# Reading a Mixed Surface: A Four-Helix Minibinder on a GNAT-Domain Protein

The target is a GNAT acetyltransferase domain-containing protein from Paracoccaceae; enzymes of this family transfer acetyl groups from acetyl-coenzyme A. The site poses a mixed chemical problem. Its strands and loops offer proline, valine, histidine and tyrosine side chains, which suit nonpolar or aromatic partners. Around them lie arginines and aspartates, which call for opposite charges. A binder must satisfy both on one small surface. Structures and changes in binding alike are computed, by a model that scores predicted interfaces; neither is measured.

Target sequence: MTTLRYRLATQADAGPLADLRVAAMRDSLIAAGRFDEDRARARLLDGFDPTLTTCVLRGGDLIGFYVLRPVPDGSHLDHFYLHPDHSGHGCGAQVMARIIAQAGGDITLGALKASPVNRFYLRHGFVPTYQDQHDIYYHRPGKA

Starting binder, 70 residues: LERAKELFKNPKTREFLKEAMELIEKYGLKNAAEILNLVHKEFGKSFDKIDLIIFYHAVWAEFKERNGID

This is the structural model for those sequences.
């Protein structure tokens, strides 16, 4: 198992995290015919809240992040990305275990239909709730 | 996904979606956090928990489509 470290973001991380989102989503957005670097960056930057954003580090390198927003009946996982060079070897599962523990209850999220991440979410107990042309949305029930 | 189909057979649900989109425009809401808060505040009594989650996902999906959001 790779040792990962975690820290809260600061406003200074906004640029690097937007770049990381572009890197993580590039292939999936290209496959969907929707890639636009400025728009992909804007999705992170709009409503960026460093107090809800956790940076994931390996050996001092920023390799990923997630944004977990509290809601009345649980949490919304607004972003969860690992850099493609670090997305194997159990890193995703380690971070997901931390996200689940941090949320402590229900989690909602969405993903591109074209993304391989959909099998990963299903394996972690996420159940599809809704879909549109490009995206599928999930709910992971918390324990009662 | 079947529950979402059943929920949106109800014309009232479709009316709520239209209302949500009107409120989003009225208040100038721009992101998932603001929209999620709106949905819980304005429609939380209109749906049980699971249906509210489905409804939020439908509202957010519509907002993303209208605004070209990834």
């Amino acid at each position: 198992m790779t040792t990962l470290r975690y820290r809260l973001a600061t406003q200074a991380d906004a640029g690097p995290l937007a770049d990381l989102r572009v890197a993580a989503m590039r292939d999936s957005l290209i496959a969907a015919g929707r890639f636009d670097e400025d728009r992909a960056r804007a999705r992170l930057l709009d409503g960026f809240d460093p107090t809800l954003t956790t940076c994931v580090l390996r050996g001092g390198d920023l390799i990923g992040f997630y944004v977990l927003r509290p809601v009345p009946d649980g949490s919304h996982l607004d972003h969860f990305y690992l850099h493609p060079d670090h997305s194997g070897h159990g890193c995703g599962a380690q971070v997901m275990a931390r996200i689940i523990a941090q949320a402590g209850g229900d989690i909602t999220l969405g993903a591109l239909k074209a993304s391989p991440v959909n099998r990963f979410y299903l394996r972690h107990g996420f159940v599809p709730t809704y879909q549109d042309q490009h995206d599928i949305y999930y709910h992971r029930p918390g324990k009662a | 996904l079947e529950r979402a189909k059943e929920l949106f057979k109800n014309p009232k649900t479709r009316e709520f979606l239209k209302e949500a989109m009107e409120l989003i425009e009225k208040y100038g809401l721009k992101n998932a956090a603001e929209i999620l808060n709106l949905v819980h505040k304005e429609f939380g009594k209109s749906f049980d928990k699971i249906d509210l989650i489905i409804f939020y996902h439908a509202v957010w999906a519509e907002f993303k489509e209208r605004n070209g959001i990834d």

In the starting model, helices 3 and 4 of the binder supply most of the interface. Binder Leu36 lies against target Val71 and His76, Lys49 forms a salt bridge with target Asp106, and His57 and Ala61 sit among target tyrosines. At the C-terminus, binder Asp70 pairs with target Arg34 and Arg39. Each mutant below is compared with the incumbent, the best design so far.

## Leu36Tyr

It seems that the Leu36Tyr variant binds the target more strongly than the starting design, by prediction, and it becomes the incumbent. Residue 36 is on helix 3. Leucine touches target Val71 and His76; tyrosine keeps Val71 but exchanges His76 for Pro72. Nearby, binder His40 gains a hydrogen bond to target Asp73, while a few contacts elsewhere are lost. A plausible reason is that an aromatic ring suits the proline and valine here.

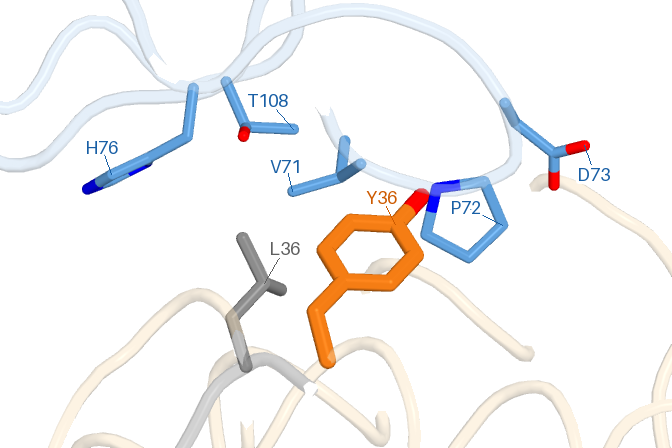
Binder Leu36Tyr beside target Val71, Pro72, Asp73, His76 and Thr108, with the old side chain gray, the new one orange and the target's residues blue. These views use one predicted model apiece and draw its polar contacts as dashes; only those that persist from model to model count as bonds in the text.

## Leu1Met/Asn37Phe

For the Leu1Met/Asn37Phe variant, the predicted strength of binding grows, and both replacements are carried forward. Residue 1, in the N-terminal loop, already meets target Pro128, Tyr130 and Gln131; methionine adds Thr129. On helix 3, asparagine 37 touches only target Pro72, whereas phenylalanine reaches Pro70, Val71 and Pro72. Exchanging a polar side chain for a large nonpolar one probably suits this proline-rich strand, but the two replacements come together and their shares cannot be separated.

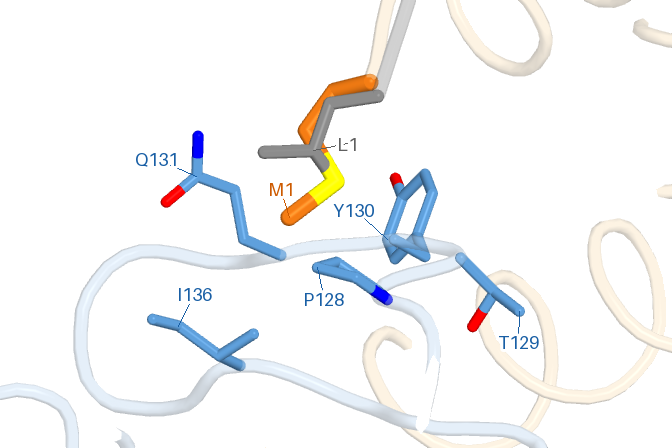
Binder Leu1Met beside target Pro128, Thr129, Tyr130, Gln131 and Ile136.

## Phe8Tyr/Ile53Leu

Following Phe8Tyr/Ile53Leu, predicted binding to the target is greatly reduced, so the incumbent stays. Phenylalanine 8, on helix 1, makes only marginal contact with target Tyr130, and tyrosine holds no steady contact at all. On helix 4, leucine 53 still rests against target His139, as isoleucine does. The contacts do not account for so large a loss, nor do they show which replacement matters more.

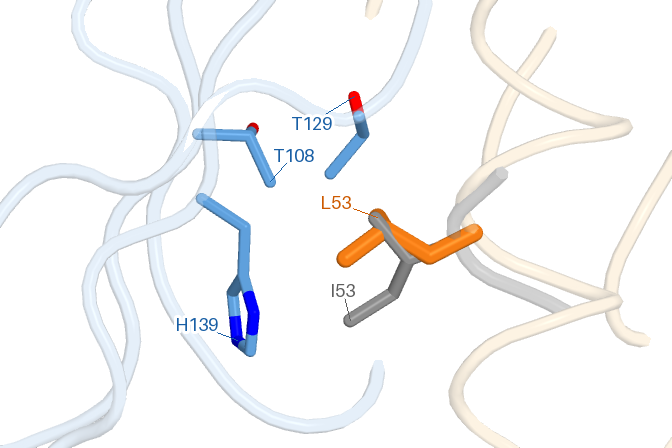
Binder Ile53Leu beside target Thr108, Thr129 and His139.

## Tyr36Val/Ala61Tyr

The Tyr36Val/Ala61Tyr form of the binder is predicted to grip the target far less tightly, and it is set aside. Valine 36 keeps target Val71 but gives up Pro72. On helix 4, alanine 61 sits against target Tyr130, Asp132 and Tyr137; the much larger tyrosine loses Tyr130. Binder His57 also loses Thr129, and Lys64 its packing against Tyr137. Crowding by the bulky residue 61 may contribute, though the loss cannot be divided between the two positions.

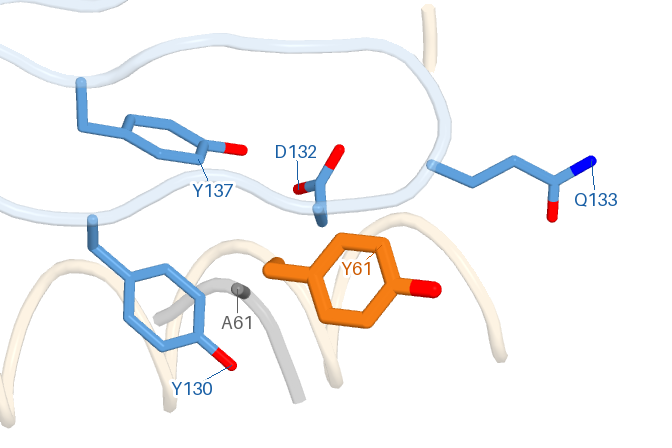
Binder Ala61Tyr beside target Tyr130, Asp132, Gln133 and Tyr137.

## Ile69Glu

It seems that the Ile69Glu variant binds the target less strongly than the incumbent, by prediction, and the incumbent is kept. Residue 69 lies in the C-terminal loop, where isoleucine only brushes target Arg34. Glutamate might be expected to attract that arginine, yet the model shows no steady contact. The opposite charge therefore brings no visible gain, and the contacts offer little further explanation.

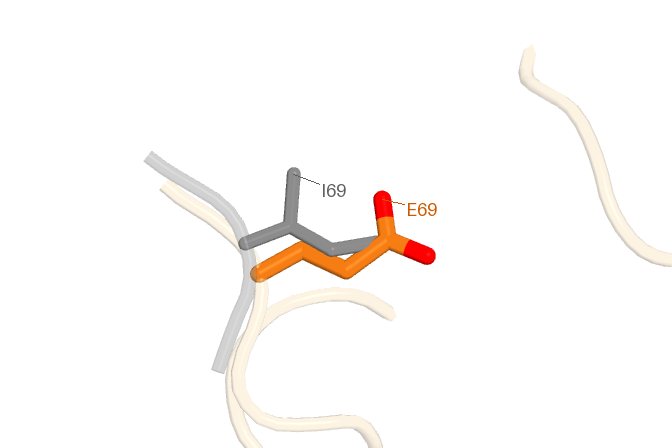
Binder Ile69Glu in the C-terminal loop, with no target residue close enough to be drawn.

## Ile50Ser

For the Ile50Ser variant, the predicted strength of binding persists, roughly unchanged, and the incumbent remains in place. Isoleucine 50, on helix 4, has only a slight contact with target His139, and serine has none that is steady. Elsewhere, binder His57 picks up target Tyr138. Since residue 50 contributes so little contact to begin with, it is reasonable that a small polar side chain costs little.

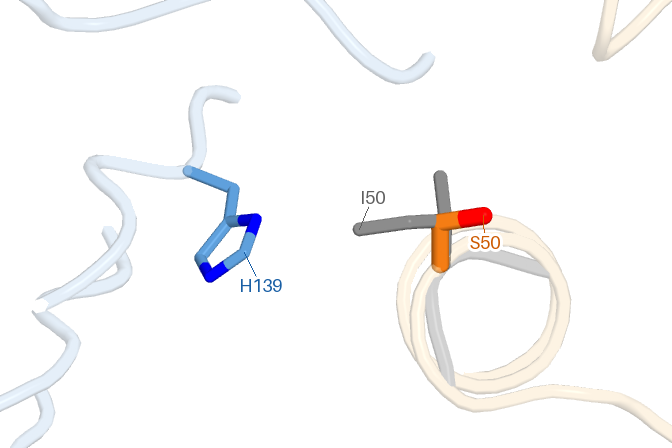
Binder Ile50Ser beside target His139.

## Ile53Met

Following Ile53Met, predicted binding is greatly reduced, and the incumbent stands. This mutant tests position 53 alone. Isoleucine lies against target His139; methionine keeps that contact and adds Thr108, while binder Ala32 gains His76. More contacts thus accompany much weaker predicted binding. Methionine's longer, more flexible side chain may fit less well here, but the contacts themselves do not explain the result.

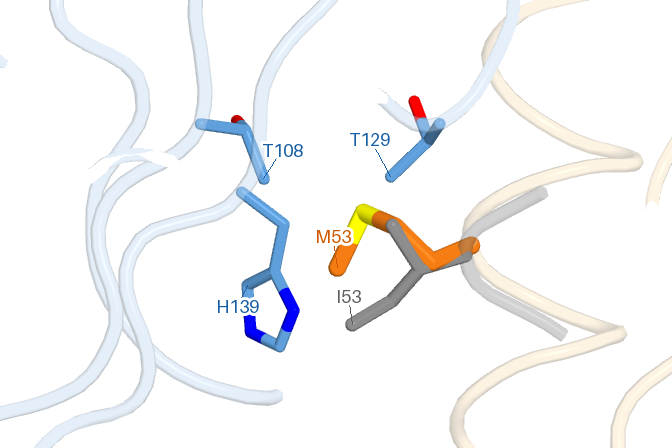
Binder Ile53Met beside target Thr108, Thr129 and His139.

## Met1Lys/Lys49Arg

The Met1Lys/Lys49Arg form of the binder is predicted to grip the target less tightly, so neither replacement is retained. Methionine 1 rests on target Pro128, Thr129, Tyr130 and Gln131; lysine keeps only faint contact with three of them and loses Tyr130. On helix 4, arginine 49 preserves the salt bridge with target Asp106. The weakened contact at residue 1 is the likelier cause, as a charged side chain suits this patch poorly, but the pair does not prove it.

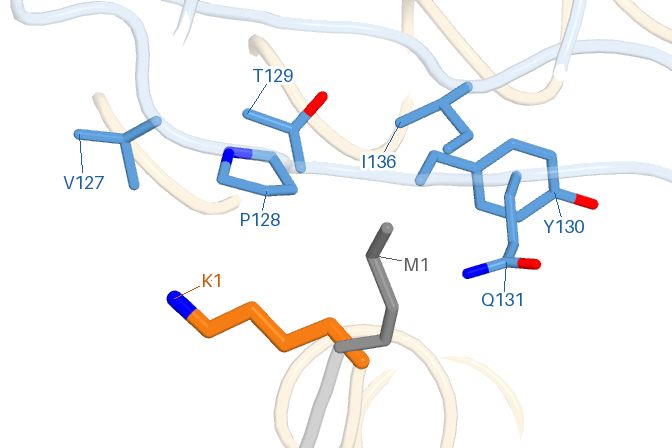
Binder Met1Lys beside target Val127, Pro128, Thr129, Tyr130, Gln131 and Ile136.

## Lys49Val/Ala58Pro

It seems that the Lys49Val/Ala58Pro variant binds the target far less strongly than the incumbent, by prediction, and the incumbent survives. In the incumbent, lysine 49 pairs with target Asp106 and alanine 58 sits against target Tyr130, both from helix 4. For this mutant the model settles on no reliable arrangement, so its new contacts cannot be read. Proline commonly disrupts helices, and valine cannot form a salt bridge; either could contribute.

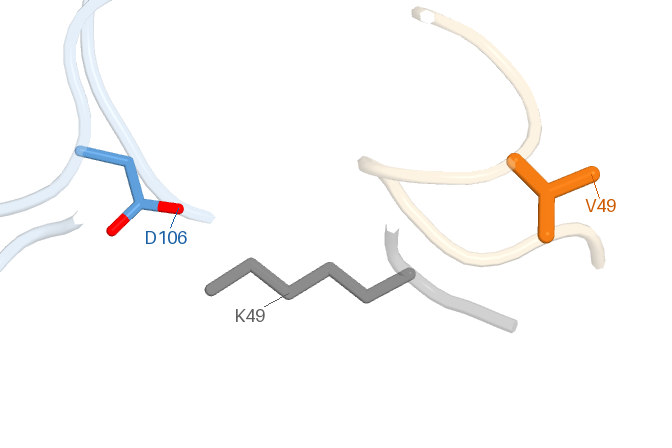
Binder Lys49Val, laid onto the earlier design's pose, beside target Asp106.

## Ile54Gln

For the Ile54Gln variant, the predicted strength of binding shrinks greatly, and the replacement is not adopted. Residue 54 is on helix 4, where isoleucine lies against target Thr129. Glutamine touches the same threonine, so the contact list is unchanged. The likeliest difference is polarity: glutamine's amide probably pays a cost on leaving water that isoleucine does not.

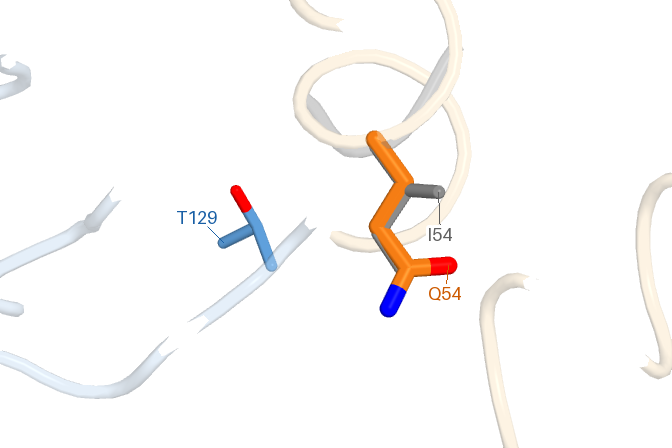
Binder Ile54Gln beside target Thr129.

## Met1Ile

Following Met1Ile, predicted binding to the target is reduced, and methionine is kept. Both side chains are nonpolar, and isoleucine still meets target Pro128, Tyr130 and Gln131. What disappears is the contact with Thr129. Methionine's longer, unbranched side chain may cover this strand more fully, which would suggest that shape matters here as well as polarity.

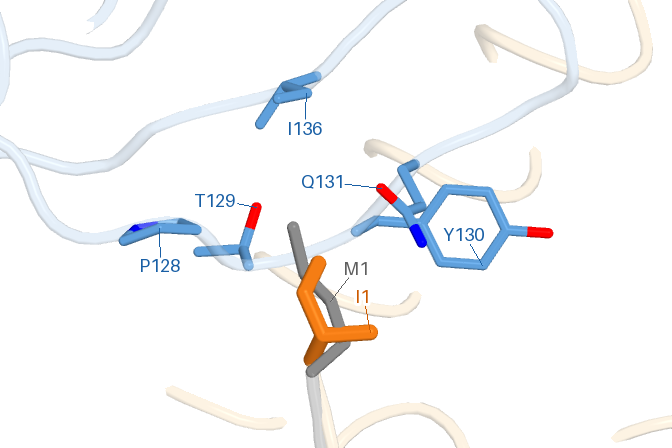
Binder Met1Ile beside target Pro128, Thr129, Tyr130, Gln131 and Ile136.

## Tyr56Phe

The Tyr56Phe form of the binder is predicted to grip the target more tightly, and it becomes the new incumbent. On helix 4, tyrosine 56 makes only glancing contact with target His76, while phenylalanine settles firmly against it. Binder Ala32 joins at the same histidine and His57 reaches Tyr138, although His40 loses its hydrogen bond to Asp73. Removing a polar hydroxyl probably favors packing of the ring.

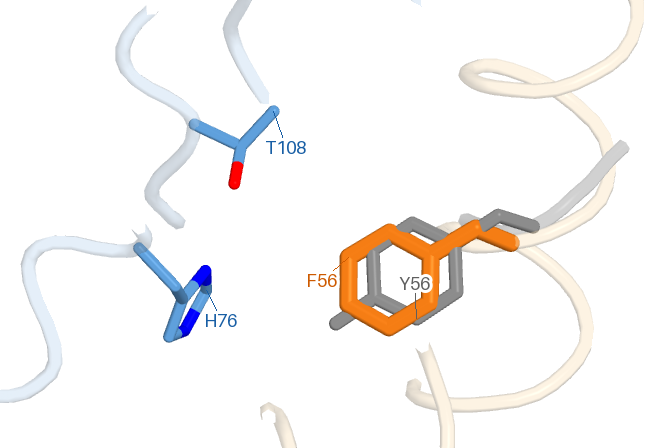
Binder Tyr56Phe beside target His76 and Thr108.

## Ala4Lys/Phe56Tyr

It seems that the Ala4Lys/Phe56Tyr variant binds the target far less strongly than the incumbent, by prediction, and it is dropped. Tyrosine 56 again lacks steady contact with target His76, while lysine 4, on helix 1, now lies against target Tyr130, which alanine barely reaches. Phe56Tyr alone would restore the previous incumbent, which trails by a smaller margin. Lysine 4 therefore probably adds harm of its own, despite its extra contact.

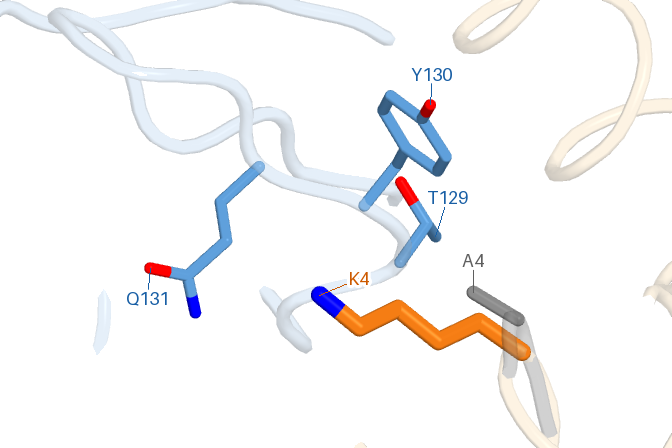
Binder Ala4Lys beside target Thr129, Tyr130 and Gln131.

## Ala61Met

For the Ala61Met variant, the predicted strength of binding shrinks greatly, and alanine stays. Methionine 61 keeps target Tyr130, Asp132 and Tyr137 and adds Gln131 and Asp135. Around it, however, binder Phe56 loses His76, Phe37 loses Pro70, and His57 loses Tyr130. Binder Lys64 also comes near target Arg43, a like charge. The larger side chain probably disturbs its neighbors more than its own contacts repay.

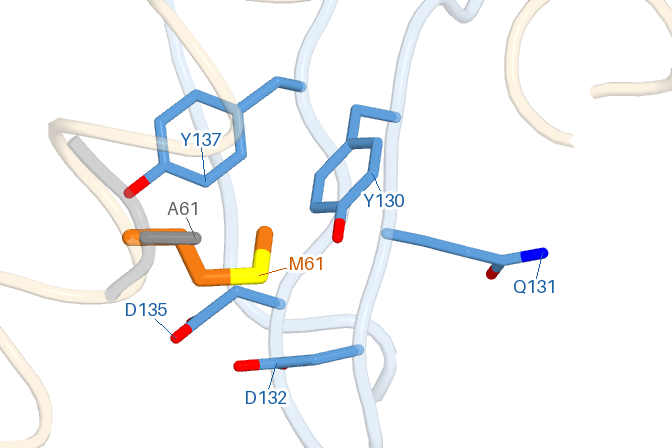
Binder Ala61Met beside target Tyr130, Gln131, Asp132, Asp135 and Tyr137.

## Ile53Leu/Phe56His

Following Ile53Leu/Phe56His, predicted binding is greatly reduced, and the incumbent holds. Leucine 53 keeps isoleucine's contact with target His139, but histidine 56 loses phenylalanine's contact with His76, and binder His57 loses Tyr138. The more polar ring at 56 may well be a poorer partner for this site, though leucine 53 could share the blame.

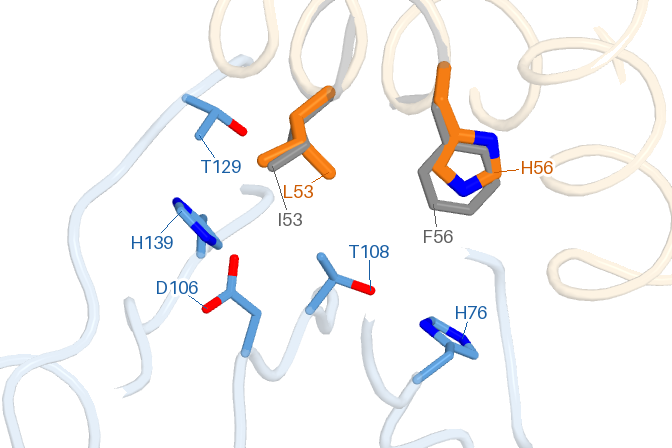
Binder Ile53Leu/Phe56His beside target His76, Asp106, Thr108, Thr129 and His139.

## Lys49Thr

The Lys49Thr form of the binder is predicted to grip the target less tightly, and lysine is retained. Here position 49 is tested alone. Lysine forms a salt bridge with target Asp106; threonine, short and uncharged, makes no steady contact. Loss of that charge pairing is the simplest explanation.

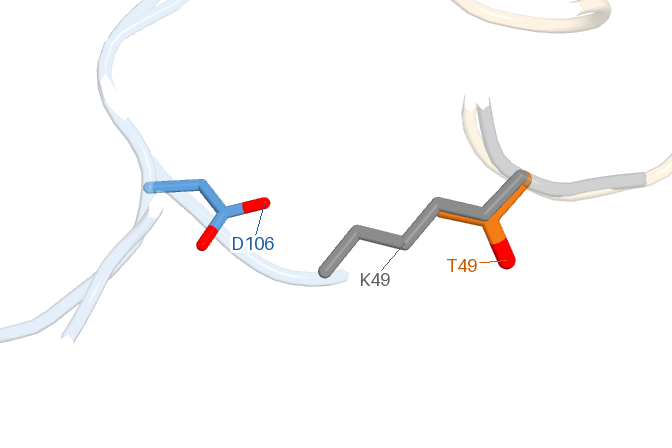
Binder Lys49Thr beside target Asp106.

## The final design

The best design overall carries Leu1Met, Leu36Tyr, Asn37Phe and Tyr56Phe, and its predicted binding is far stronger than that of the starting binder. The model is confident of its interface.

Final binder: MERAKELFKNPKTREFLKEAMELIEKYGLKNAAEIYFLVHKEFGKSFDKIDLIIFFHAVWAEFKERNGID

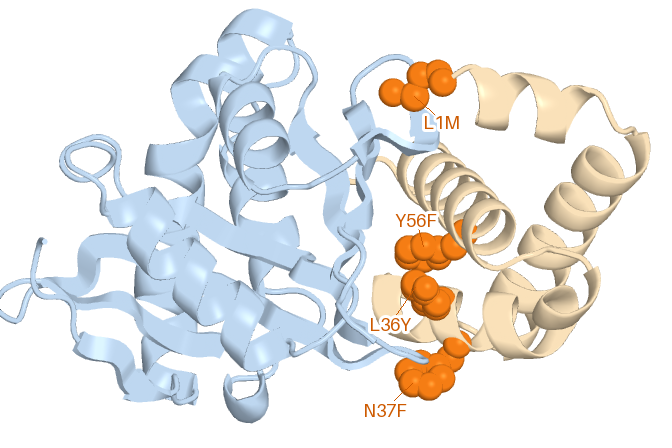
The whole final complex, with the target pale blue, the binder pale orange and the side chains that differ from the start shown as orange spheres.

## What this target wants from a binder

The predictions favor nonpolar and aromatic side chains over the target's proline, valine and histidine surface. Tyrosine at 36 surpasses leucine beside Val71 and Pro72, and phenylalanine at 56 surpasses tyrosine beside His76. Phenylalanine at 37 appears helpful, but it arrived together with methionine 1. At position 1, methionine is favored over isoleucine; lysine also looks unsuitable, though it was tried only alongside another replacement.

On helix 4, isoleucine is favored at 53 over methionine, and probably over leucine, which was tried only in pairs. Isoleucine at 54 should not give way to glutamine. Alanine at 61 suits the crowded ground near Tyr130 and Tyr137: methionine alone is much worse, and tyrosine fared badly in a pair. Position 50 tolerates serine.

Charge is best placed where a partner waits. Lysine 49 opposite Asp106 is worth keeping, and arginine can preserve the pairing, although its own effect is unresolved. Lysine 64 pairs with Asp135, and Asp70 with Arg34; both look sensible but remain untested. Glutamate at 69 shows that an opposite charge nearby does not guarantee a contact. Above all, extra contacts are not a sufficient goal: methionine at 53 and at 61 gains them, yet is predicted to bind far less well.